The starting design is an 85-residue minibinder, largely helical with an aromatic tail, set against a DUF952 domain-containing protein from Actinomycetes.

Target sequence: MLHLMPLAAWRAHSGAWIRPGSLATEGFIHCTSDEATLTAVANHFYRGHPGDFVVLVIDPEAVSAEIRYEAAAPAPPPGVASDVLFPHVYGPIENSAVVSAMYARRDLTGEFVGFEARPPLDETHHLADRAADSEME

Starting design: GMSLREVFRGARDILRDVEDVEERKRALERLFERFLRENGSRESLRRRYSPEDLLAEAYEFGDLGLYYMLWLFIFNPHGNIFFWF

Predicted starting complex, target first:
């Protein structure tokens, strides 16, 4: 089970629980079952965003919250078939349920093209990184 | 019209004060639509505010989630209010 989030938010994260903002605004955490679906989501929502992203690889057996497999609403992102179901986690995720993290790879236009175990070169701080460091501390 | 500081404050207050998830979601949608209406258009908002301005306000409120909600509302080319994280 895969969850996309900003690298800065992941680095600033502390404690036993992962609580994305969607819990407060929608009541559940957005996940996908596969990397191709996640890439389509990343490009639909975050292509061109000026910060780096990570994918959390989550063991659903280690998650205590209810997981429902539901259709995207109002519609799935372009490139995702209309019958694809998304894992929605109805509560916070234990930090211990994260088995690994992958780093988003982007081309020069900001398009997401894949994910890799190696972190990106961090030669310059992104503005999102500064805000996340302040917020989480 | 409604300032950037005012929409951030409104969003924070809704997240703090509105307990029902569906009511909270609708209240946020109404707040952002009012922000848009009082500022003219998304084009006007993009001319007036940068992503850096949004980050500075999110820093003052201590809530990165507010930054991403407003970034999606203002800068996402699809006008999507779907919050991924």
């Amino acid at each position: 089970m895969l969850h996309l989030m900003p690298l800065a938010a992941w680095r600033a994260h502390s404690g036993a629980w992962i609580r994305p903002g969607s819990l407060a605004t929608e009541g559940f955490i957005h996940c996908t079952s596969d990397e191709a679906t996640l890439t389509a989501v990343a490009n639909h929502f975050y292509r061109g965003h000026p910060g780096d992203f990570v994918v959390l690889v989550i063991d659903p057996e280690a998650v205590s919250a209810e997981i429902r497999y539901e259709a995207a609403a109002p519609a799935p992102p372009p490139g995702v078939a209309s019958d694809v179901l998304f894992p929605h986690v109805y509560g916070p995720i234990e930090n211990s349920a994260v088995v690994s993290a992958m780093y988003a790879r982007r081309d020069l236009t900001g398009e997401f093209v894949g994910f890799e175990a190696r972190p990106p070169l961090d030669e310059t701080h992104h503005l999102a990184d500064r805000a996340a460091d302040s917020e989480m501390e | 019209g409604m300032s950037l500081r005012e929409v951030f404050r409104g969003a924070r207050d809704i997240l703090r004060d509105v307990e029902d998830v569906e009511e909270r979601k609708r209240a946020l949608e109404r707040l952002f639509e009012r922000f848009l209406r009082e500022n003219g258009s998304r084009e006007s908002l993009r001319r007036r505010y940068s992503p850096e301005d949004l980050l500075a306000e999110a820093y003052e409120f201590g809530d990165l989630g507010l930054y991403y909600m407003l970034w999606l509302f203002i800068f996402n080319p699809h006008g999507n209010i779907f919050f991924w994280f």

All structures and binding effects here are computed predictions, with no experimental measurement behind them.

The binder's fifth helix lays Y67, Y68, W71 and L72 across target P6, F45, Y46 and H49. In the tail, W84 lies against target H30, V41 and Y46, while F85 reaches target M5 and P6. Helix 2 meets the target around A24 and E26, and helix 4 follows the target helix containing L127 and A131. Mutations always refer to the binder, and each variant is built on and compared with the best design so far, called the template.

## Variant 1

Q: What does F82V do in the tail?

A: It ranks worse. Binder F82 rests against target E26, and with valine no reliable pose emerges. The short, branched side chain may cover that surface less well than a ring.

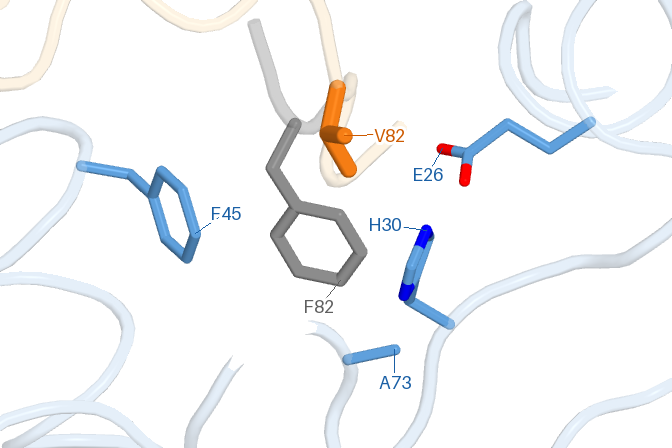
F82V near target E26, H30 and F45, with the old side chain gray, the new one orange and target residues blue. Throughout, dashed lines are the polar contacts of just the one model drawn; the text follows the consensus of the predictions, so the two can differ.

## Variant 2

Q: What about E52P with F82Y?

A: Predicted binding is weaker. The original residues touch target L127 and E26 respectively, and the variant's placement is uncertain. Proline could disturb helix 4, or tyrosine's hydroxyl could fit poorly, but the effects cannot be separated.

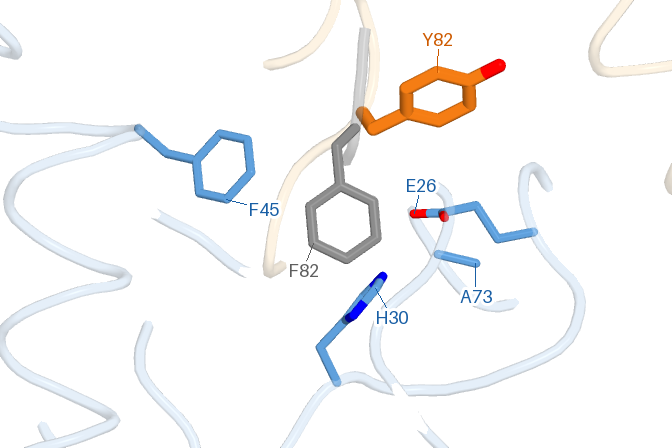
F82Y beside target E26, H30 and F45.

## Variant 3

Q: How does N76S affect the loop after helix 5?

A: It is predicted to be neutral, so the template stays. Asparagine hydrogen-bonds to the backbone of target H44 and F45, while serine keeps only the F45 bond. That suggests the bond to target H44 is dispensable, although a new backbone bond from binder W84 to target Y46 may compensate.

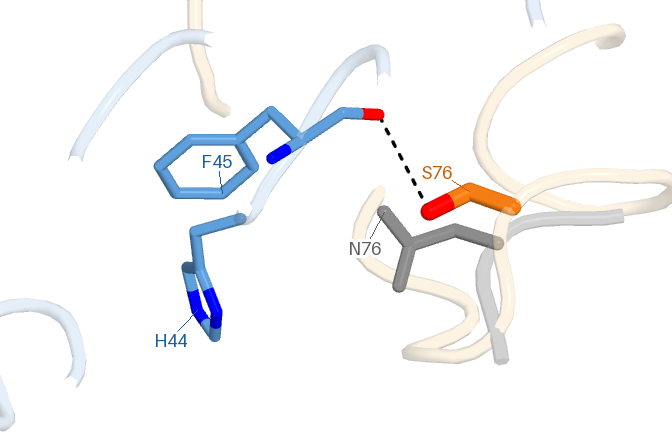
N76S with target H44 and F45.

## Variant 4

Q: What follows when F83G removes a ring from the tail?

A: The variant ranks far better and becomes the template. Binder F83 only grazes target E26 and H30, and glycine also makes little contact. Its neighbour W84, however, gains a hydrogen bond to the backbone of target H30 and another from its own backbone to target Y46. Glycine's flexibility probably lets the tail settle, outweighing lost packing on target L127, A128 and Y46 by the binder's helices.

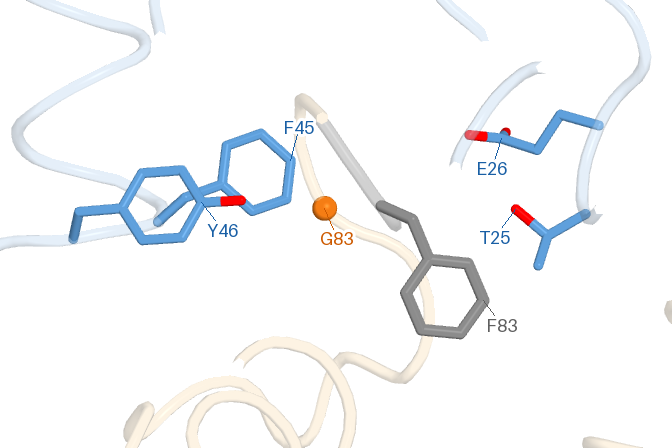
F83G among target T25, E26, F45 and Y46.

## Variant 5

Q: How do Y68V, L72E and N76R fare together?

A: Predicted binding is far weaker, with no dependable pose. In the template, Y68 sits against target P6 and H49, L72 covers target F45, and N76 bonds to the nearby target backbone. Shrinking the ring and placing charges beside an aromatic surface could each contribute.

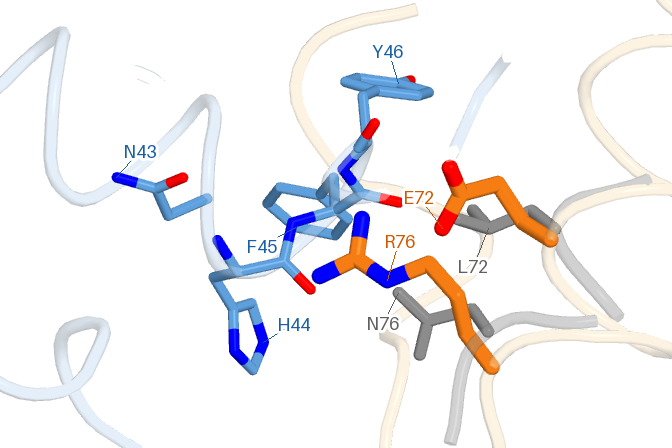
N76R and L72E overlaid on the template's pose, near target H44, F45 and Y46.

## Variant 6

Q: What comes of Y67N, L72Y and G83H?

A: This combination ranks far worse and cannot be placed reliably. Binder Y67 both packs against and hydrogen-bonds to target H49, which the shorter asparagine may fail to reach. The other mutations add bulk near target F45 and might crowd it.

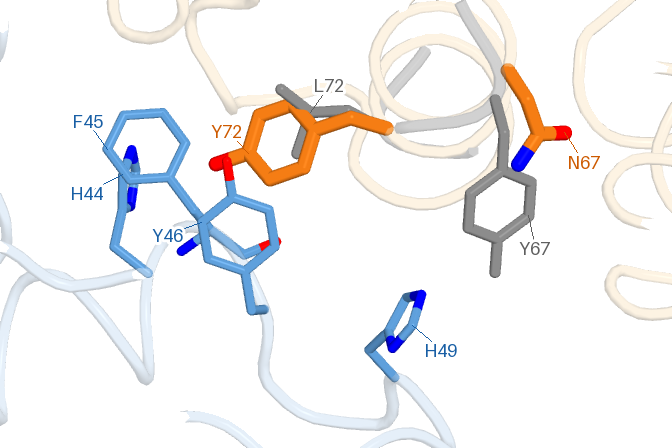
Y67N and L72Y overlaid on the template's pose, with target F45, Y46 and H49.

## Variant 7

Q: What is the effect of Y67T, W71Y and F85M?

A: They are predicted to be strongly deleterious, leaving the pose unresolved. The template's Y67 and W71 both meet target H49, while W71 and F85 both meet target Y46. Each mutation removes or shrinks a ring system, so lost aromatic packing is a plausible cause.

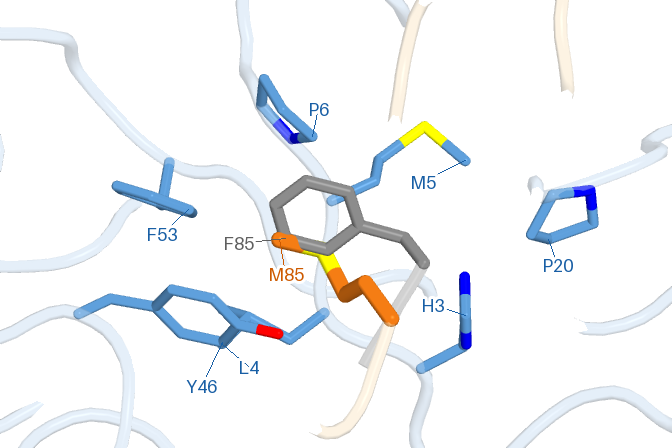
F85M near target M5, P6, Y46 and F53.

## Variant 8

Q: Where do W71Y, N76G and N80P lead?

A: The result is expected to be a far weaker binder, and its pose shifts. Binder Y71 bonds to the backbone of target H49 but lacks tryptophan's contact with target Y46. Glycine gives up the bonds to target H44 and F45, and proline meets target P74. New contacts with target A24, T25 and P50 apparently do not make up for the loosened loop.

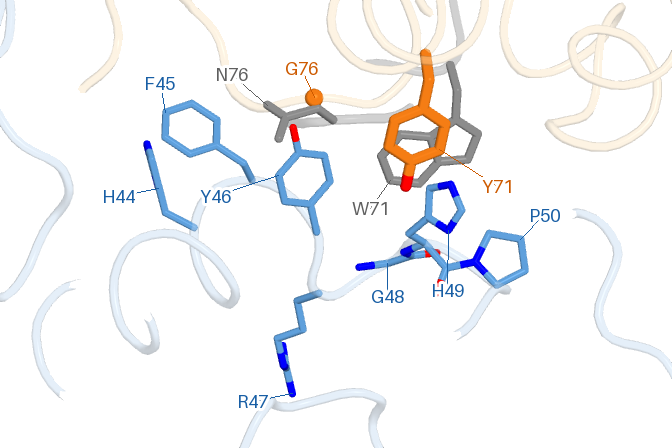
W71Y and N76G along target H44 to P50.

## Variant 9

Q: What happens with H78S and W84R?

A: The pair ranks far worse, without a trustworthy pose. Binder H78 hydrogen-bonds to target H44, and W84 fills a pocket lined by target L4, H30, V41, Y46 and F86. Arginine may replace that broad ring poorly in this template.

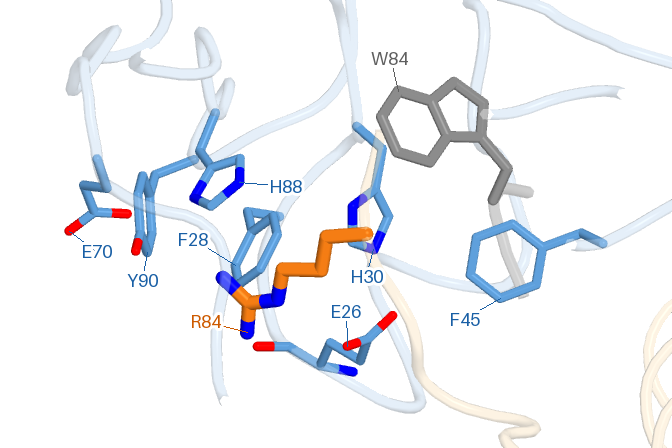
W84R overlaid on the template's pose, near target E26, H30 and F45.

## Variant 10

Q: And if W84R is paired with N76S?

A: Predicted binding is far weaker, and the placement is again uncertain. N76S alone is neutral in the starting design, so suspicion falls on losing tryptophan's packing and its bond to target H30.

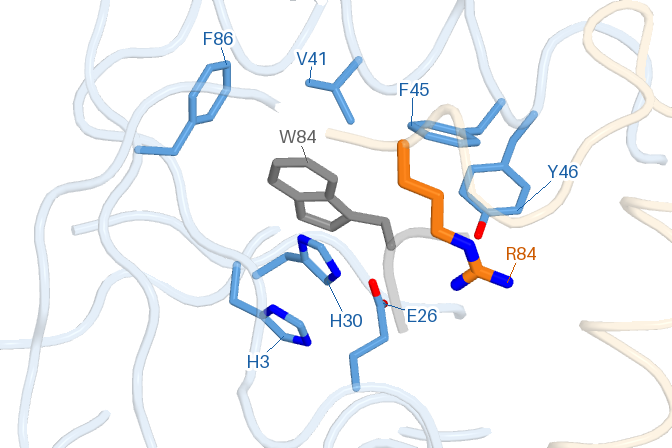
W84R overlaid on the template's pose, among target H30, V41, F45 and Y46.

## Variant 11

Q: How does the binder respond to E22R, N76S and H78S?

A: It ranks better, and all three mutations carry forward. Binder S78 replaces histidine's hydrogen bond to target H44 with one between the two backbones, and also touches target F45. Binder S76 holds the backbone of target F45, while binder P77 and L72 gain contacts with target R47 and Y46 respectively. Small side chains may let the loop lie closer. Position 22 makes no lasting contact before or after, so its share is unclear.

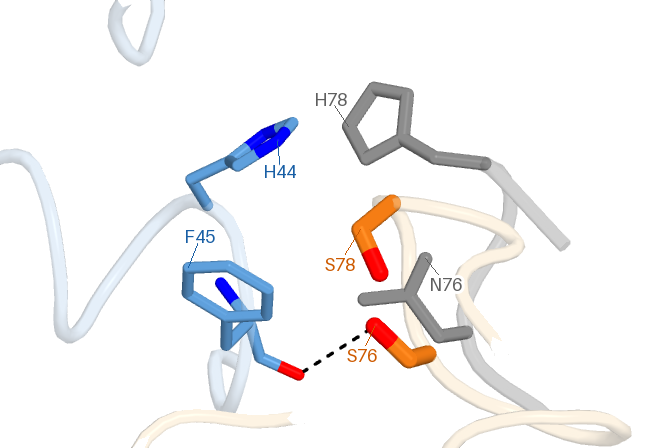
H78S and N76S beside target H44 and F45.

## Variant 12

Q: What do R24N and K25D do in helix 2?

A: Together they are predicted to be highly deleterious, and no reliable pose remains. Binder R24 bonds to the backbone of target A24, and K25 brushes target T25 and E26. Asparagine may be too short for that bond, and aspartate may repel the target's glutamate.

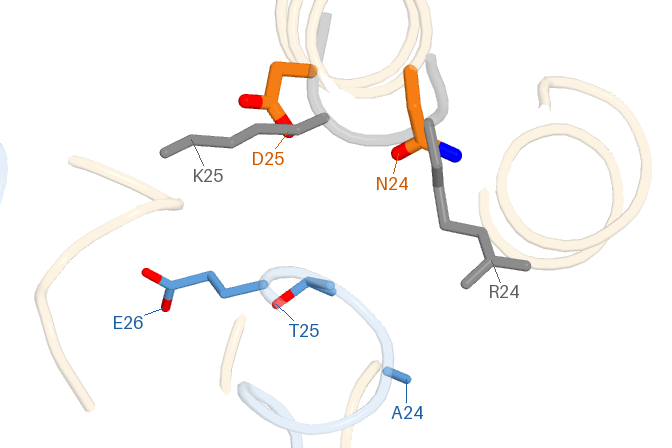
K25D and R24N with target A24, T25 and E26.

## Variant 13

Q: How do K25R, S78H and G83F compare with the template?

A: They rank far worse. Binder F83 now lies against target H30, V41 and F45, while W84 loses its contact with target L4 and its bond to target H30, suggesting that the rings compete for space. Histidine forfeits the backbone pairing with target H44, and arginine only skims target T25.

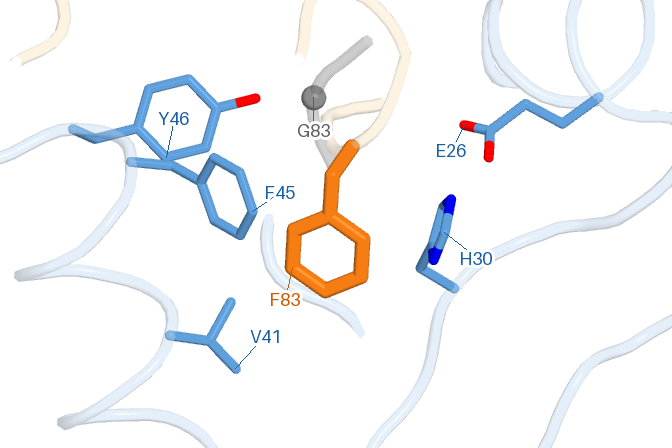
G83F among target H30, V41, F45 and Y46.

## Variant 14

Q: What results from S76N, N80S and W84K?

A: A much weaker binder is expected, with no settled pose. The template's S76, N80 and W84 all engage target F45. Lysine's slender, charged chain may suit the tryptophan pocket poorly, though it is not tested alone.

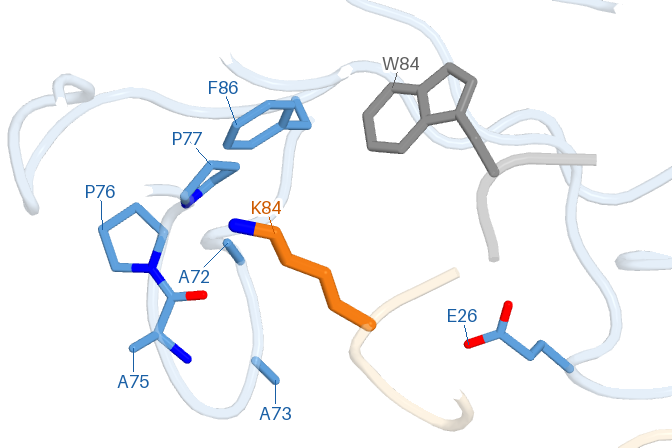
W84K overlaid on the template's pose, near target E26, A73 and F86.

## Variant 15

Q: What about Y68V, S76L and W84M?

A: Predicted binding is much weaker, and the new contacts are uncertain. Leucine has no hydroxyl to offer the backbone of target F45. Valine and methionine are hydrophobic, but may not reproduce the flat ring surfaces presented to target H49 and H30 respectively.

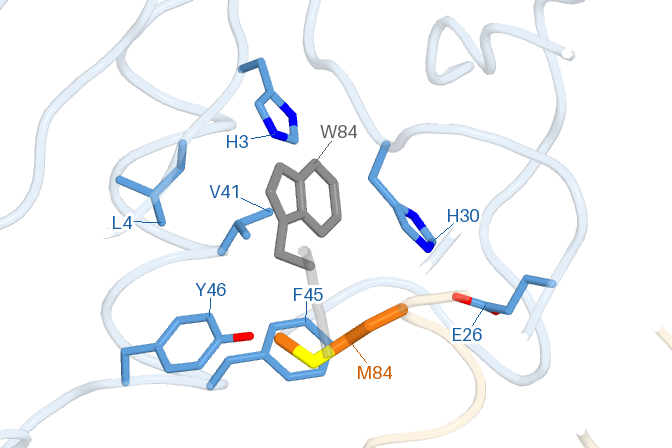
W84M overlaid on the template's pose, with target L4, H30, V41 and Y46.

## Variant 16

Q: What changes with G65F and I81A?

A: The pair is predicted to be beneficial and joins the template. Where glycine makes no lasting contact, binder F65 reaches target G21 and T25. This added surface, and replacing glycine within a helix, may outweigh the contacts lost between binder N80 and target F45 and between binder F85 and target F53. Position 81 has no steady hold on the target either way, but could act indirectly.

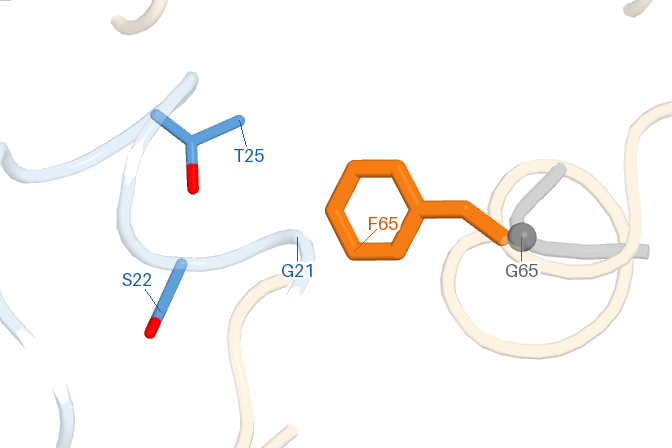
G65F beside target G21, S22 and T25.

## Variant 17

Q: How do F61V, N80S and W84R fare?

A: Predicted binding is stronger, and the mutations are kept. Binder R84 retains packing on target H30, V41 and F45 and the backbone bond to target Y46, while giving up tryptophan's other contacts. Binder F85 gains a backbone pairing with target S22. Positions 61 and 80 make no stable contact before or after. The contacts do not explain why arginine is tolerated here, unlike in variants 9 and 10; the surrounding mutations presumably matter.

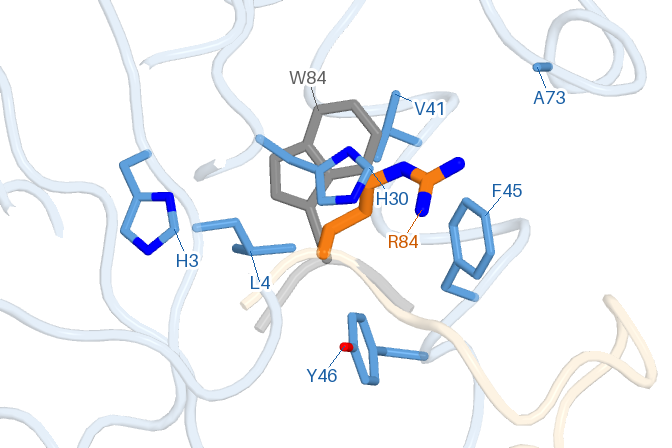
W84R among target H30, V41, F45 and Y46.

## What the target asks of a binder

Variant 17 is the best design overall and ranks far better than the start, with a confidently predicted interface. It carries E22R, F61V, G65F, N76S, H78S, N80S, I81A, F83G and W84R.

Final design: GMSLREVFRGARDILRDVEDVRERKRALERLFERFLRENGSRESLRRRYSPEDLLAEAYEVGDLFLYYMLWLFIFSPSGSAFGRF

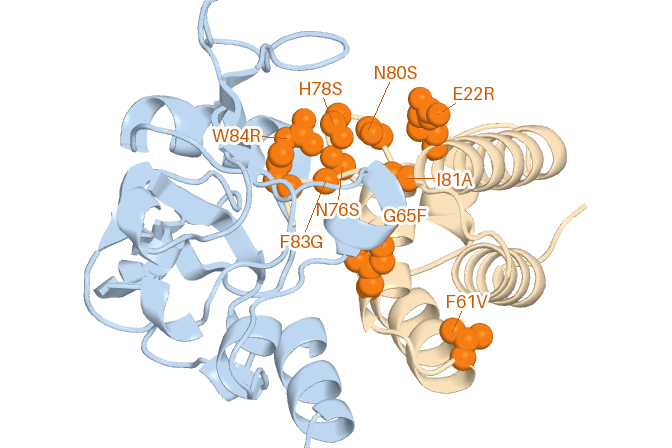
The final complex, with the target pale blue, the binder pale orange and side chains that differ from the start as orange spheres.

The predictions favor a largely aromatic face on helix 5, with Y67, Y68, W71 and L72 covering target P6, F45, Y46 and H49, and F65 extending to target G21 and T25. In the following loop they favor small polar residues at 76 and 78 that bond to the backbone of target F45 and H44. The tail does best with phenylalanine at 82 and 85 and glycine at 83, the only gain traced to a single mutation. Position 84 calls for a large side chain against target H30, V41 and F45: tryptophan serves across several templates, arginine only in the final setting. On helix 2, basic R24 and K25 suit the backbone of target A24 and the charge of target E26, with which K25 ends up forming a salt bridge.

The predictions disfavor bulk at 83, smaller replacements for the helix 5 aromatics, and acidic residues facing target E26 or F45. Most of these cautions come from combined mutations, so they apply more firmly to each patch than to any one residue.